# Antibody Fv variants against glutaredoxin

Target, glutaredoxin: MELKEQIINDIKTNSIMLYMKGTPEMPQCGFSNAVVQVLNHYGVEYNSTNVLADPEIRVKLSEYSNWPTIPQLFVKGELIGGADIAMELHNNGQLLDILDSPGEKIE

Starting Fv, numbered sequentially along each chain: VH: QVQLVQSGAEVKKPGASVKVSCKASGYTSTDLSINWMRQAPGQGLEWMGWIFPSERLTKYADKFQGRVTFTLDTSISTAYMELSRLRSDDTAVYYCARPKPLVLVPAYWGQGTLVTVSS VL: DVVMTQSPLSLPVTLGQPASISCRSSQSLLTSNGNTVLHWYLQKPGQSPQLLIYKVSNRLSGVPDRFSGSGSGTDFTLKISRVEAEDVGVYYCMQNDIESSTFGQGTKLEIK

This is the structural model for those sequences.
């Protein structure tokens, strides 16, 4: 499976998908760690991919998502944003509802 | 309640530099994804580039490459745009704008900073 | 860079009548994630621009339903079903991707 197709499949088939530097057990940057800590705070199940494992991952991911930075958080196939957007949603009390949503899109 | 408050108007000579600040306020935000735009008097909007907090990653529009620098000071929630070697056609209102969550398109705009370049 | 071309550049309209603004891009704005990255802004006199519509047709919260966006590929339209006095200003289409963002030239809507 081509790398881009694998990325698209992972985003569409996992209800919560995180692209990060490192792993949830060993984050490799403070922005990735911040998202992991927030997800752990809510106790949600999620999948992740370490973009440092293959430099082409972030290139293909960002072409697909139209978002330039790592981390990138996807919920129900939709990009939520990077660390700053995820933290803003957490701080304003909106993130949990998004994480628990049955997949309806915001119009 | 996110507000972007920009520094005040500036008058500069050709050849000088200007540094415009853009401070986020409302609730705590230490990292800012910021787009910079400008608008010459009576003219349309022009994108200058963006800065994102992860790795302080920057993208500059080709027209400004080599003359513009974006920086962040996360300790005071402030982004900066510095434009060097100013010319009279750099006279414009300069705007910062931030993506709105879930929309991910610049939606929160600063009030604008008029920079006048005259000899 | 993607070139965004608006028409008309000046749009005098009678109150209560419909208005339509066209935007054409030099290349398709459809991205591989299925989103079309075409947005509409209004800049009212003396104000900063405000986002009206994102991704072709999604009205931002608080934008009246008399505003609608449509189009695909390279051709897009903003419609106002009944123009009100508060709609006066300059309308911009804008595209964005990680390489660049570009605005159309603007369409100045005035009440005649």
């Amino acid at each position: 499976m081509e790398l881009k197709e694998q990325i698209i499949n992972d985003i569409k088939t996992n209800s919560i998908m995180l692209y990060m530097k490192g792993t949830p057990e060993m984050p490799q940057c403070g922005f990735s760690n911040a998202v992991v800590q927030v997800l752990n705070h809510y106790g949600v199940e999620y999948n992740s991919t370490n973009v440092l494992a293959d430099p082409e991952i972030r290139v293909k991911l960002s072409e697909y998502s139209n978002w330039p930075t790592i981390p990138q958080l996807f919920v129900k196939g939709e990009l939520i944003g990077g660390a700053d957007i995820a933290m803003e949603l957490h701080n304003n009390g909106q993130l949990l509802d998004i994480l628990d949503s049955p997949g309806e899109k915001i119009e | 309640q996110v507000q972007l408050v920009q520094s005040g108007a500036e008058v500069k000579k050709p050849g000088a530099s200007v540094k415009v600040s853009c401070k986020a306020s409302g609730y705590t935000s230490t990292d800012l994804s910021i787009n910079w735009m400008r608008q010459a008097p009576g003219q349309g909007l022009e994108w200058m580039g963006w800065i994102f907090p992860s790795e302080r990653l920057t993208k500059y529009a080709d027209k400004f490459q080599g003359r513009v620098t974006f920086t962040l000071d996360t300790s005071i929630s402030t982004a900066y745009m510095e434009l060097s070697r100013l010319r009279s056609d750099d006279t414009a209102v300069y705007y910062c704008a931030r993506p709105k969550p879930l929309v991910l398109v610049p939606a929160y705009w600063g009030q604008g900073t008029l920079v006048t370049v005259s000899s | 860079d993607v070139v965004m071309t608006q028409s008309p550049l000046s749009l005098p309209v009678t109150l209560g009548q419909p208005a339509s603004i066209s935007c054409r891009s030099s290349q398709s704005l459809l991205t591989s994630n299925g989103n079309t990255v075409l947005h509409w802004y209004l800049q009212k006199p003396g104000q900063s621009p405000q986002l009206l519509i994102y991704k072709v047709s999604n009205r931002l919260s608080g934008v009246p339903d008399r505003f609608s966006g449509s189009g695909s590929g390279t051709d897009f339209t903003l419609k106002i079903s009944r123009v009100e006095a508060e709609d006066v200003g300059v309308y911009y289409c804008m595209q964005n991707d990680i390489e660049s963002s570009t605005f159309g030239q603007g369409t100045k809507l005035e009440i005649k």

All structures and effects on binding here are a model's predictions, plausible but unmeasured.

## CDR-H3 and the surrounding loops

Step 1. Predicted affinity following VH Leu102→Val and VL Ser32→Ile turns out far lower. In the starting design, VH Leu102 rests against target Leu89 and Ile98, and VL Ser32 hydrogen-bonds to target Lys4. The variant cannot be placed reliably, so its contacts are unknown. Valine may be too short for that hydrophobic patch, but neither substitution is isolated. The start remains the working design.

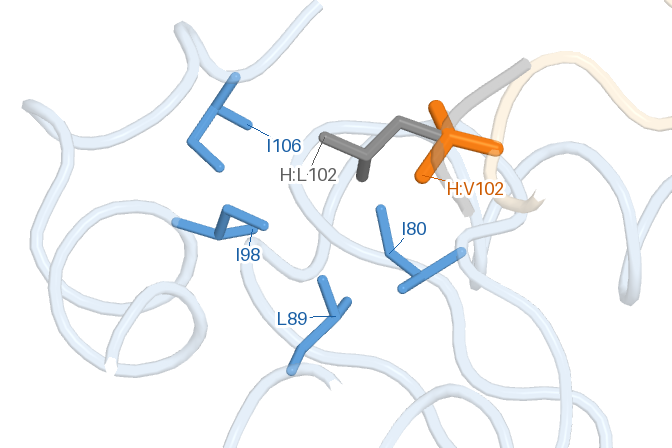
VH Leu102→Val near target Ile80, Leu89, Ile98 and Ile106, with the old side chain gray, the new one orange and target residues blue. Dashes in these pictures mark polar contacts in a single prediction; the text goes by what most predictions agree on, which may be fewer bonds.

Step 2. According to the model, VH Asp31→Lys with VH Leu104→Ile likely diminishes binding. VH position 31 still meets target Phe31. VH Leu104 spans target Trp67, Leu79, Ile80, Gly81 and Ile85, whereas isoleucine keeps only Trp67, which VH Pro99 stops touching. Branching nearer the backbone probably fits this surface less well.

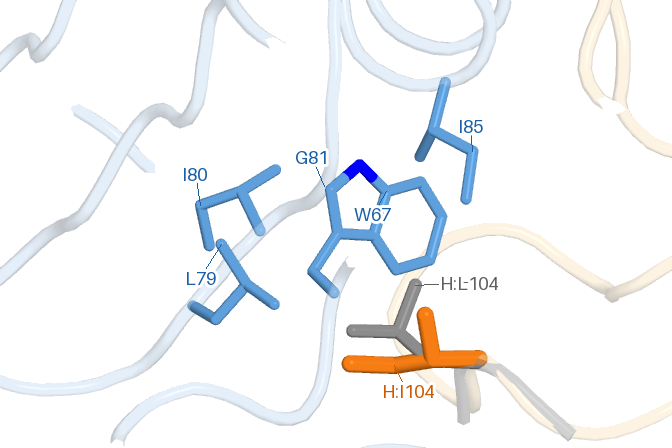
VH Leu104→Ile with target Trp67, Leu79, Ile80, Gly81 and Ile85.

Step 3. In the VH Leu57→Gln, VH Pro101→Asn variant, predicted recognition is poorer than in the working design. The leucine lies against target Pro68 and Thr69, the proline against target Ile85, Glu88 and Leu89; both amides merely graze the target. The pose shifts, breaking the hydrogen bonds from VH Ser33 to target Asp84 and the salt bridge from VH Arg98 to target Glu88. Nonpolar packing may hold these polar pairs in register.

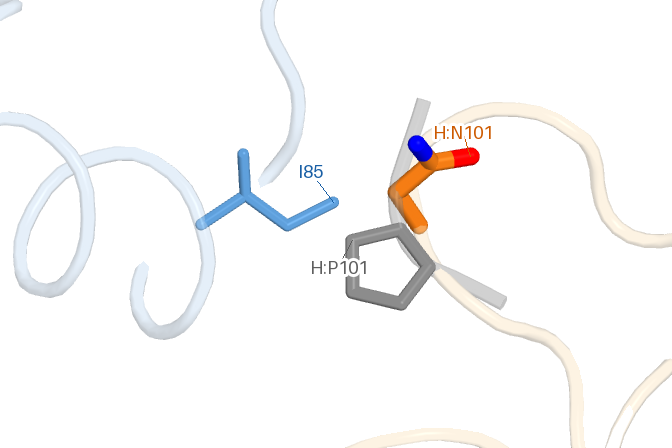
VH Pro101→Asn beside target Ile85, with the old binder laid onto the new pose.

Step 4. For VH Trp50→Glu with VH Pro101→Val, the computed verdict is detrimental. Glutamate gives up the tryptophan's contact with target Pro68, and valine keeps target Glu88 and Leu89 but misses Ile85. New hydrogen bonds form to the target backbone at Ala83 and Ser65, while VH Ser33 lets go of target Asp84. The losses apparently outweigh the gains.

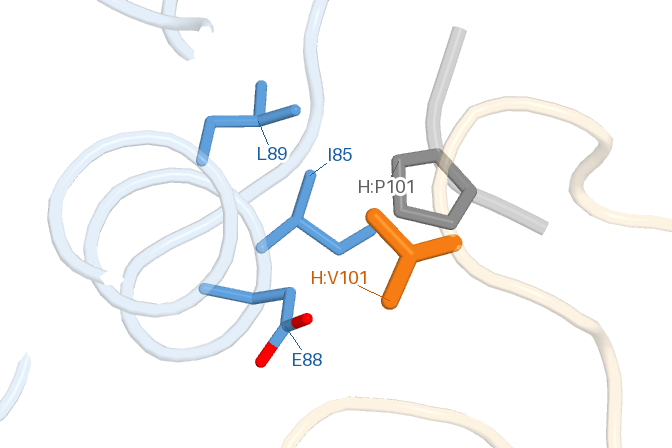
VH Pro101→Val with target Ile85, Glu88 and Leu89.

## CDR-H1 and the light-chain loops

Step 5. Modelled affinity after VH Asp31→Arg and VH Tyr108→His is about unchanged. Arginine touches target Phe31 as aspartate does, suggesting that charge matters little here. Histidine loses only the tyrosine's glancing contact with target Glu88. VH Pro99 leaves target Trp67 and VH Leu104 leaves target Ile80, at no evident cost. Neither substitution is kept.

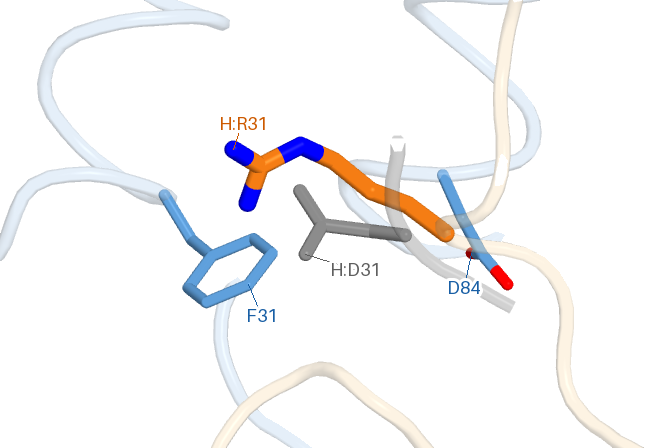
VH Asp31→Arg near target Phe31 and Asp84.

Step 6. From what the model says, VH Tyr27→His with VL Ser32→Thr likely has little effect on binding. The tyrosine only brushes target Glu88, so histidine has little to lose. Threonine trades serine's hydrogen bond to target Lys4 for packing against it, seemingly an even exchange. The working design stays the same.

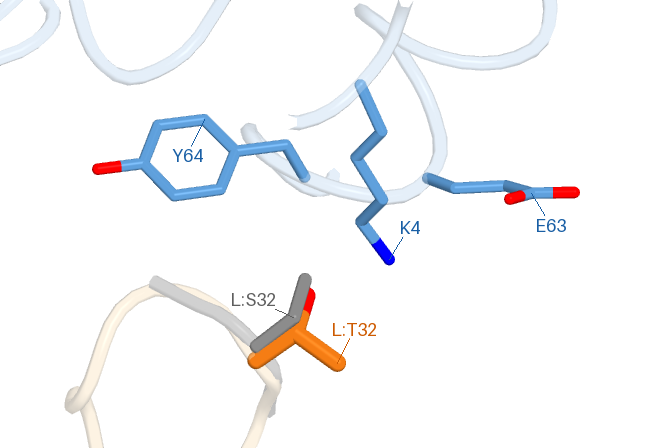
VL Ser32→Thr with target Lys4, Glu63 and Tyr64.

Step 7. With VH Leu57→Ala and VL Ile98→Asp, recognition is predicted to be poorer. VL Ile98 sits against target Asn66, Trp67 and Pro68 and forms a backbone hydrogen bond to Asn66; aspartate holds none of these. Alanine leaves target Pro68 and scarcely reaches Thr69. A carboxylate probably suits the tryptophan and proline rings badly, although the alanine's share is unresolved.

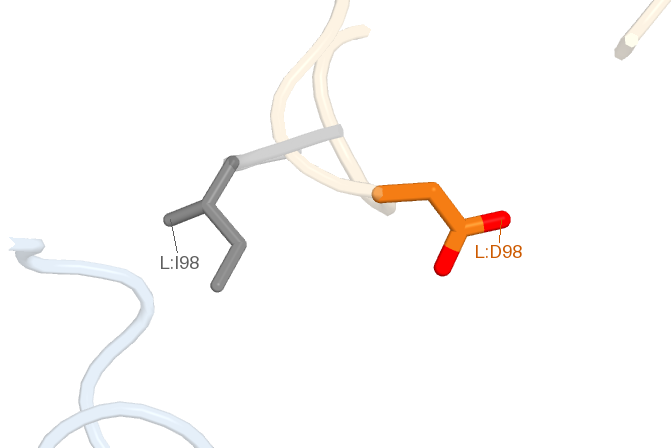
VL Ile98→Asp, with the old binder laid onto the new pose and no target residue close enough to draw.

Step 8. The predicted verdict on VH Asp31→Asn with VL Ile98→Leu is beneficial. Leucine preserves the isoleucine's packing and backbone hydrogen bond and also reaches target Ser62. Asparagine leaves target Phe31 and only skims Asp84. The leucine's wider reach is a plausible explanation, though it is not tested alone. Both substitutions enter the working design.

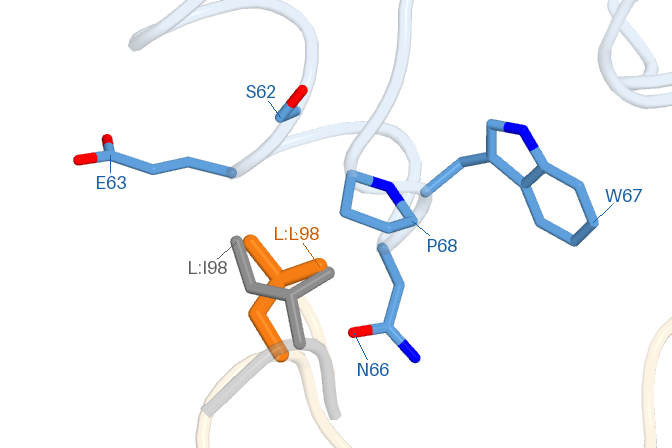
VL Ile98→Leu with target Ser62, Glu63, Asn66, Trp67 and Pro68.

## CDR-H2 and CDR-L1

Step 9. Following VH Phe52→Glu and VH Ser54→Tyr, expected affinity is much lower. The phenylalanine covers target Trp67, Pro68 and Thr69, while glutamate meets only Thr69. Tyrosine retains target Phe31 but loses serine's contact with Thr69 and its hydrogen bond to the target Ile70 backbone. VH Leu57 also loses its packing, suggesting that the whole loop sits less snugly.

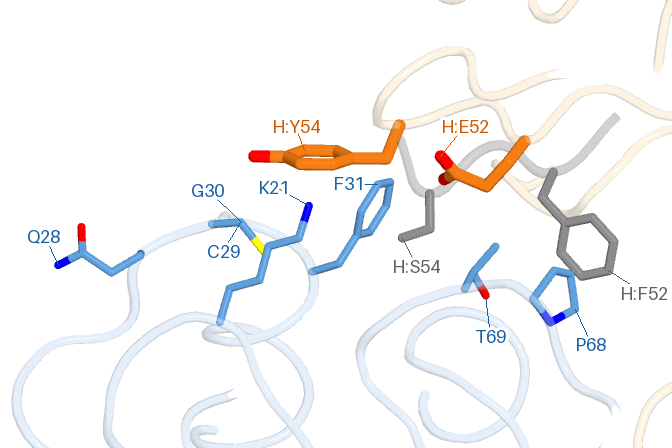
VH Ser54→Tyr and VH Phe52→Glu among target residues including Lys21, Phe31, Pro68 and Thr69.

Step 10. The model suggests that VH Leu57→Ala with VL Ser32→Leu likely enhances binding. VL Leu32 gives up the hydrogen bond to target Lys4 and settles against target Glu63 and Tyr64, whose ring is a natural partner for leucine. Alanine again barely reaches target Thr69, but VH Asn31 gains a hydrogen bond to target Glu88 and VH Pro53 meets target Asp84. These gains seem to outweigh the lost packing. Both substitutions are carried forward.

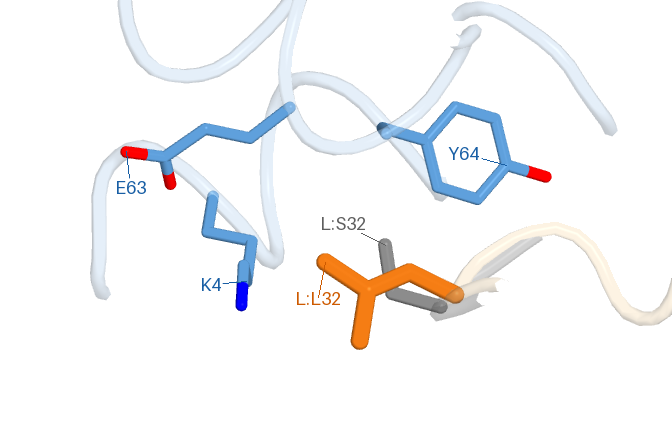
VL Ser32→Leu with target Lys4, Glu63 and Tyr64.

Step 11. In the VH Lys100→Asp, VL Asn33→His variant, modelled recognition is far poorer. VL Asn33 lies against target Tyr64 and hydrogen-bonds to its backbone, while VH Lys100 grazes target Ile106 and Glu107. No dependable pose emerges for the variant. Histidine may spoil the backbone bond, or aspartate may repel target Glu107.

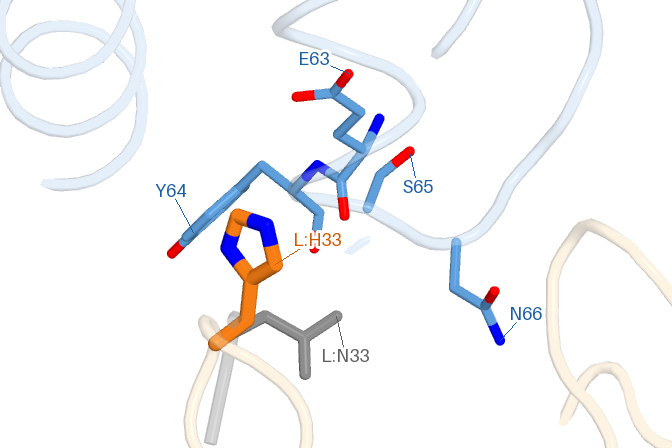
VL Asn33→His near target Glu63, Tyr64, Ser65 and Asn66, with the variant laid onto the earlier design's pose.

Step 12. For VH Asn31→Phe with VH Ser54→Phe, the model's verdict is strongly detrimental. Both rings touch target Phe31 and Asp84, but the hydrogen bonds to target Glu88 and the Ile70 backbone disappear, and VH Pro53 loses its contacts. The added bulk may displace a closer fit.

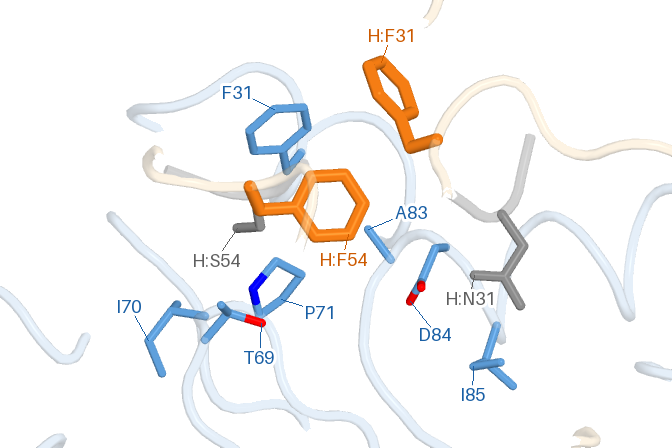
VH Ser54→Phe and VH Asn31→Phe among target residues including Phe31, Thr69, Ile70 and Asp84.

Step 13. Computed affinity after VH Tyr27→Glu and VH Glu55→Arg falls sharply. VH Glu55 forms salt bridges with target Lys21 and Arg58; arginine makes no lasting contact, presumably repelled by both. Neighbouring VH Ser54 loses its bond to target Ile70. At VH position 27, packing against target Asn92 gives way to a faint touch on Asn91.

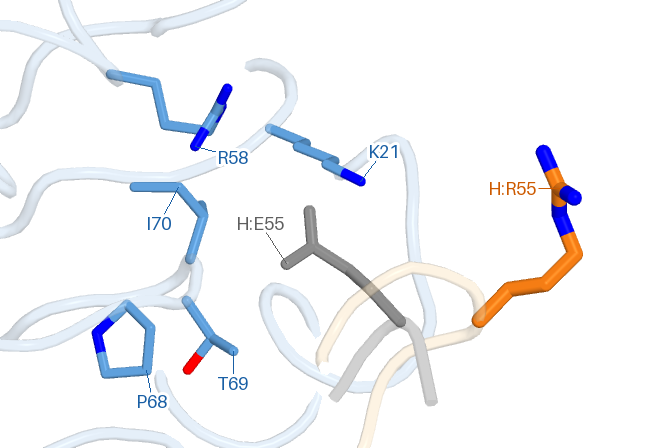
VH Glu55→Arg with target Lys21, Arg58, Pro68, Thr69 and Ile70.

Step 14. By the model's account, combining VH Thr30→Asn, VH Trp50→Val and VH Ser54→His likely weakens binding greatly. Asparagine loses the threonine's light contacts, and valine does not reach target Pro68. Histidine hydrogen-bonds to target Thr69 and the backbone of Ala83 and Asp84, but lacks the bond to Ile70. Every larger residue tried at VH position 54 loses that bond, which suggests it matters, although each comes with other substitutions.

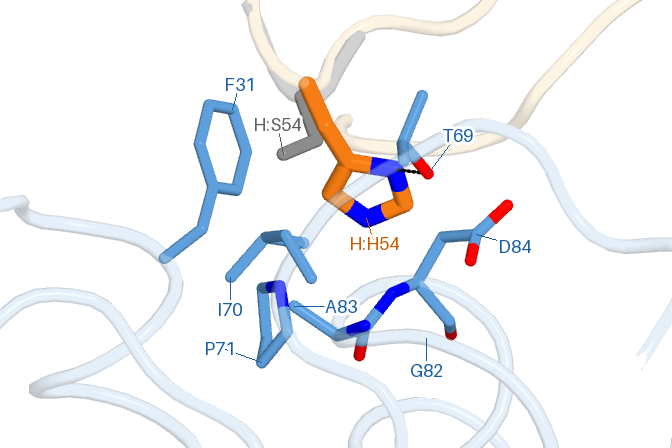
VH Ser54→His among target residues including Phe31, Thr69, Ile70, Ala83 and Asp84.

## Around target Trp67

Step 15. With VH Leu32→Lys, VH Ala57→Leu and VL Leu98→Ser, predicted recognition is much poorer than in the working design. Lysine adds a salt bridge to target Glu88 and a bond to the Asp84 backbone, but VH Asn31 and VH Ser33 lose hydrogen bonds to those residues. VH Leu57 regains target Pro68 and Thr69. VL Ser98 keeps target Asn66 while releasing Ser62, Trp67 and Pro68. Lost nonpolar cover and a disturbed polar network may both contribute.

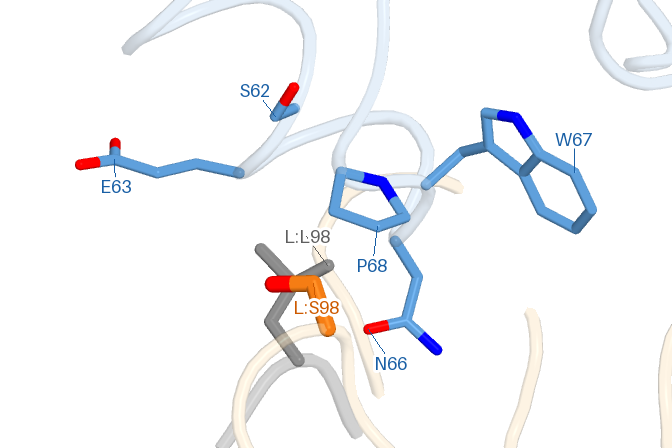
VL Leu98→Ser with target Ser62, Glu63, Asn66, Trp67 and Pro68.

Step 16. On VH Asn31→Val, VH Pro99→Leu and VL Ser61→Asn, the computed verdict is beneficial. Leucine rests against target Trp67, which the proline only brushes. Valine exchanges the hydrogen bond to target Glu88 for contact with target Phe31. VL position 61 loses target Glu107, while VL Asn33 gains a bond to the target Ser65 backbone. Better cover of the aromatic rings plausibly explains the gain, and all three substitutions are kept.

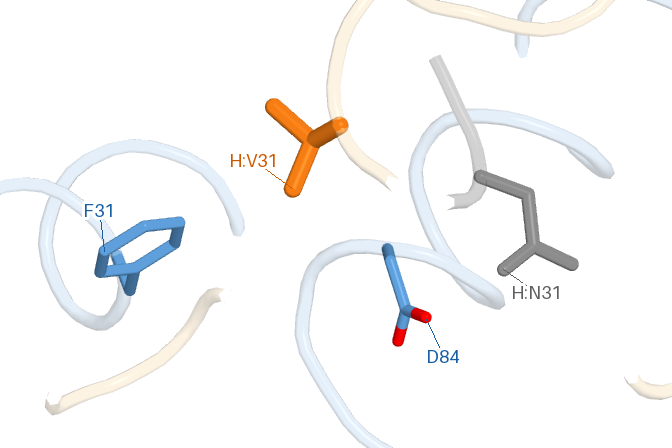
VH Asn31→Val near target Phe31 and Asp84, with the old binder laid onto the new pose.

## The whole interface

The step 16 variant ranks best overall and is predicted to bind far better than the start. It carries VH Asp31→Val, Leu57→Ala and Pro99→Leu, together with VL Ser32→Leu, Ser61→Asn and Ile98→Leu.

Final Fv: VH: QVQLVQSGAEVKKPGASVKVSCKASGYTSTVLSINWMRQAPGQGLEWMGWIFPSERATKYADKFQGRVTFTLDTSISTAYMELSRLRSDDTAVYYCARLKPLVLVPAYWGQGTLVTVSS VL: DVVMTQSPLSLPVTLGQPASISCRSSQSLLTLNGNTVLHWYLQKPGQSPQLLIYKVSNRLNGVPDRFSGSGSGTDFTLKISRVEAEDVGVYYCMQNDLESSTFGQGTKLEIK

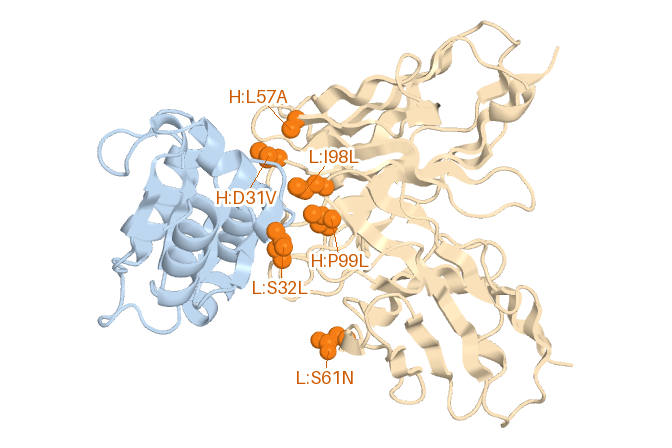
The final complex, with the target pale blue, the binder pale orange and side chains that differ from the start as orange spheres.

Because substitutions come in groups, preferences at single positions are inferences. The predictions favor nonpolar cover over target Trp67 and Pro68, from aromatic VH Trp50 and Phe52 and leucines at VH 99 and VL 98. They favor keeping VH Pro101, Leu102 and Leu104 on the patch formed by target Leu79, Ile85, Leu89 and Ile98, and placing leucine at VL 32 against target Tyr64. VH 31 appears more tolerant, with valine suiting target Phe31, and VH 57 can be small.

The favored polar contacts are specific: acidic VH Glu55 facing target Lys21 and Arg58, small VH Ser54 bonding to the target Ile70 backbone, VH Ser33 at target Asp84, VH Arg98 at target Glu88, and VL Asn33 along the backbone of target Tyr64 and Ser65. The predictions argue against bulky rings at VH 54, positive charge at VH 55, charged or small polar residues over target Trp67 and Pro68, and β-branched replacements for VH Leu102 and Leu104.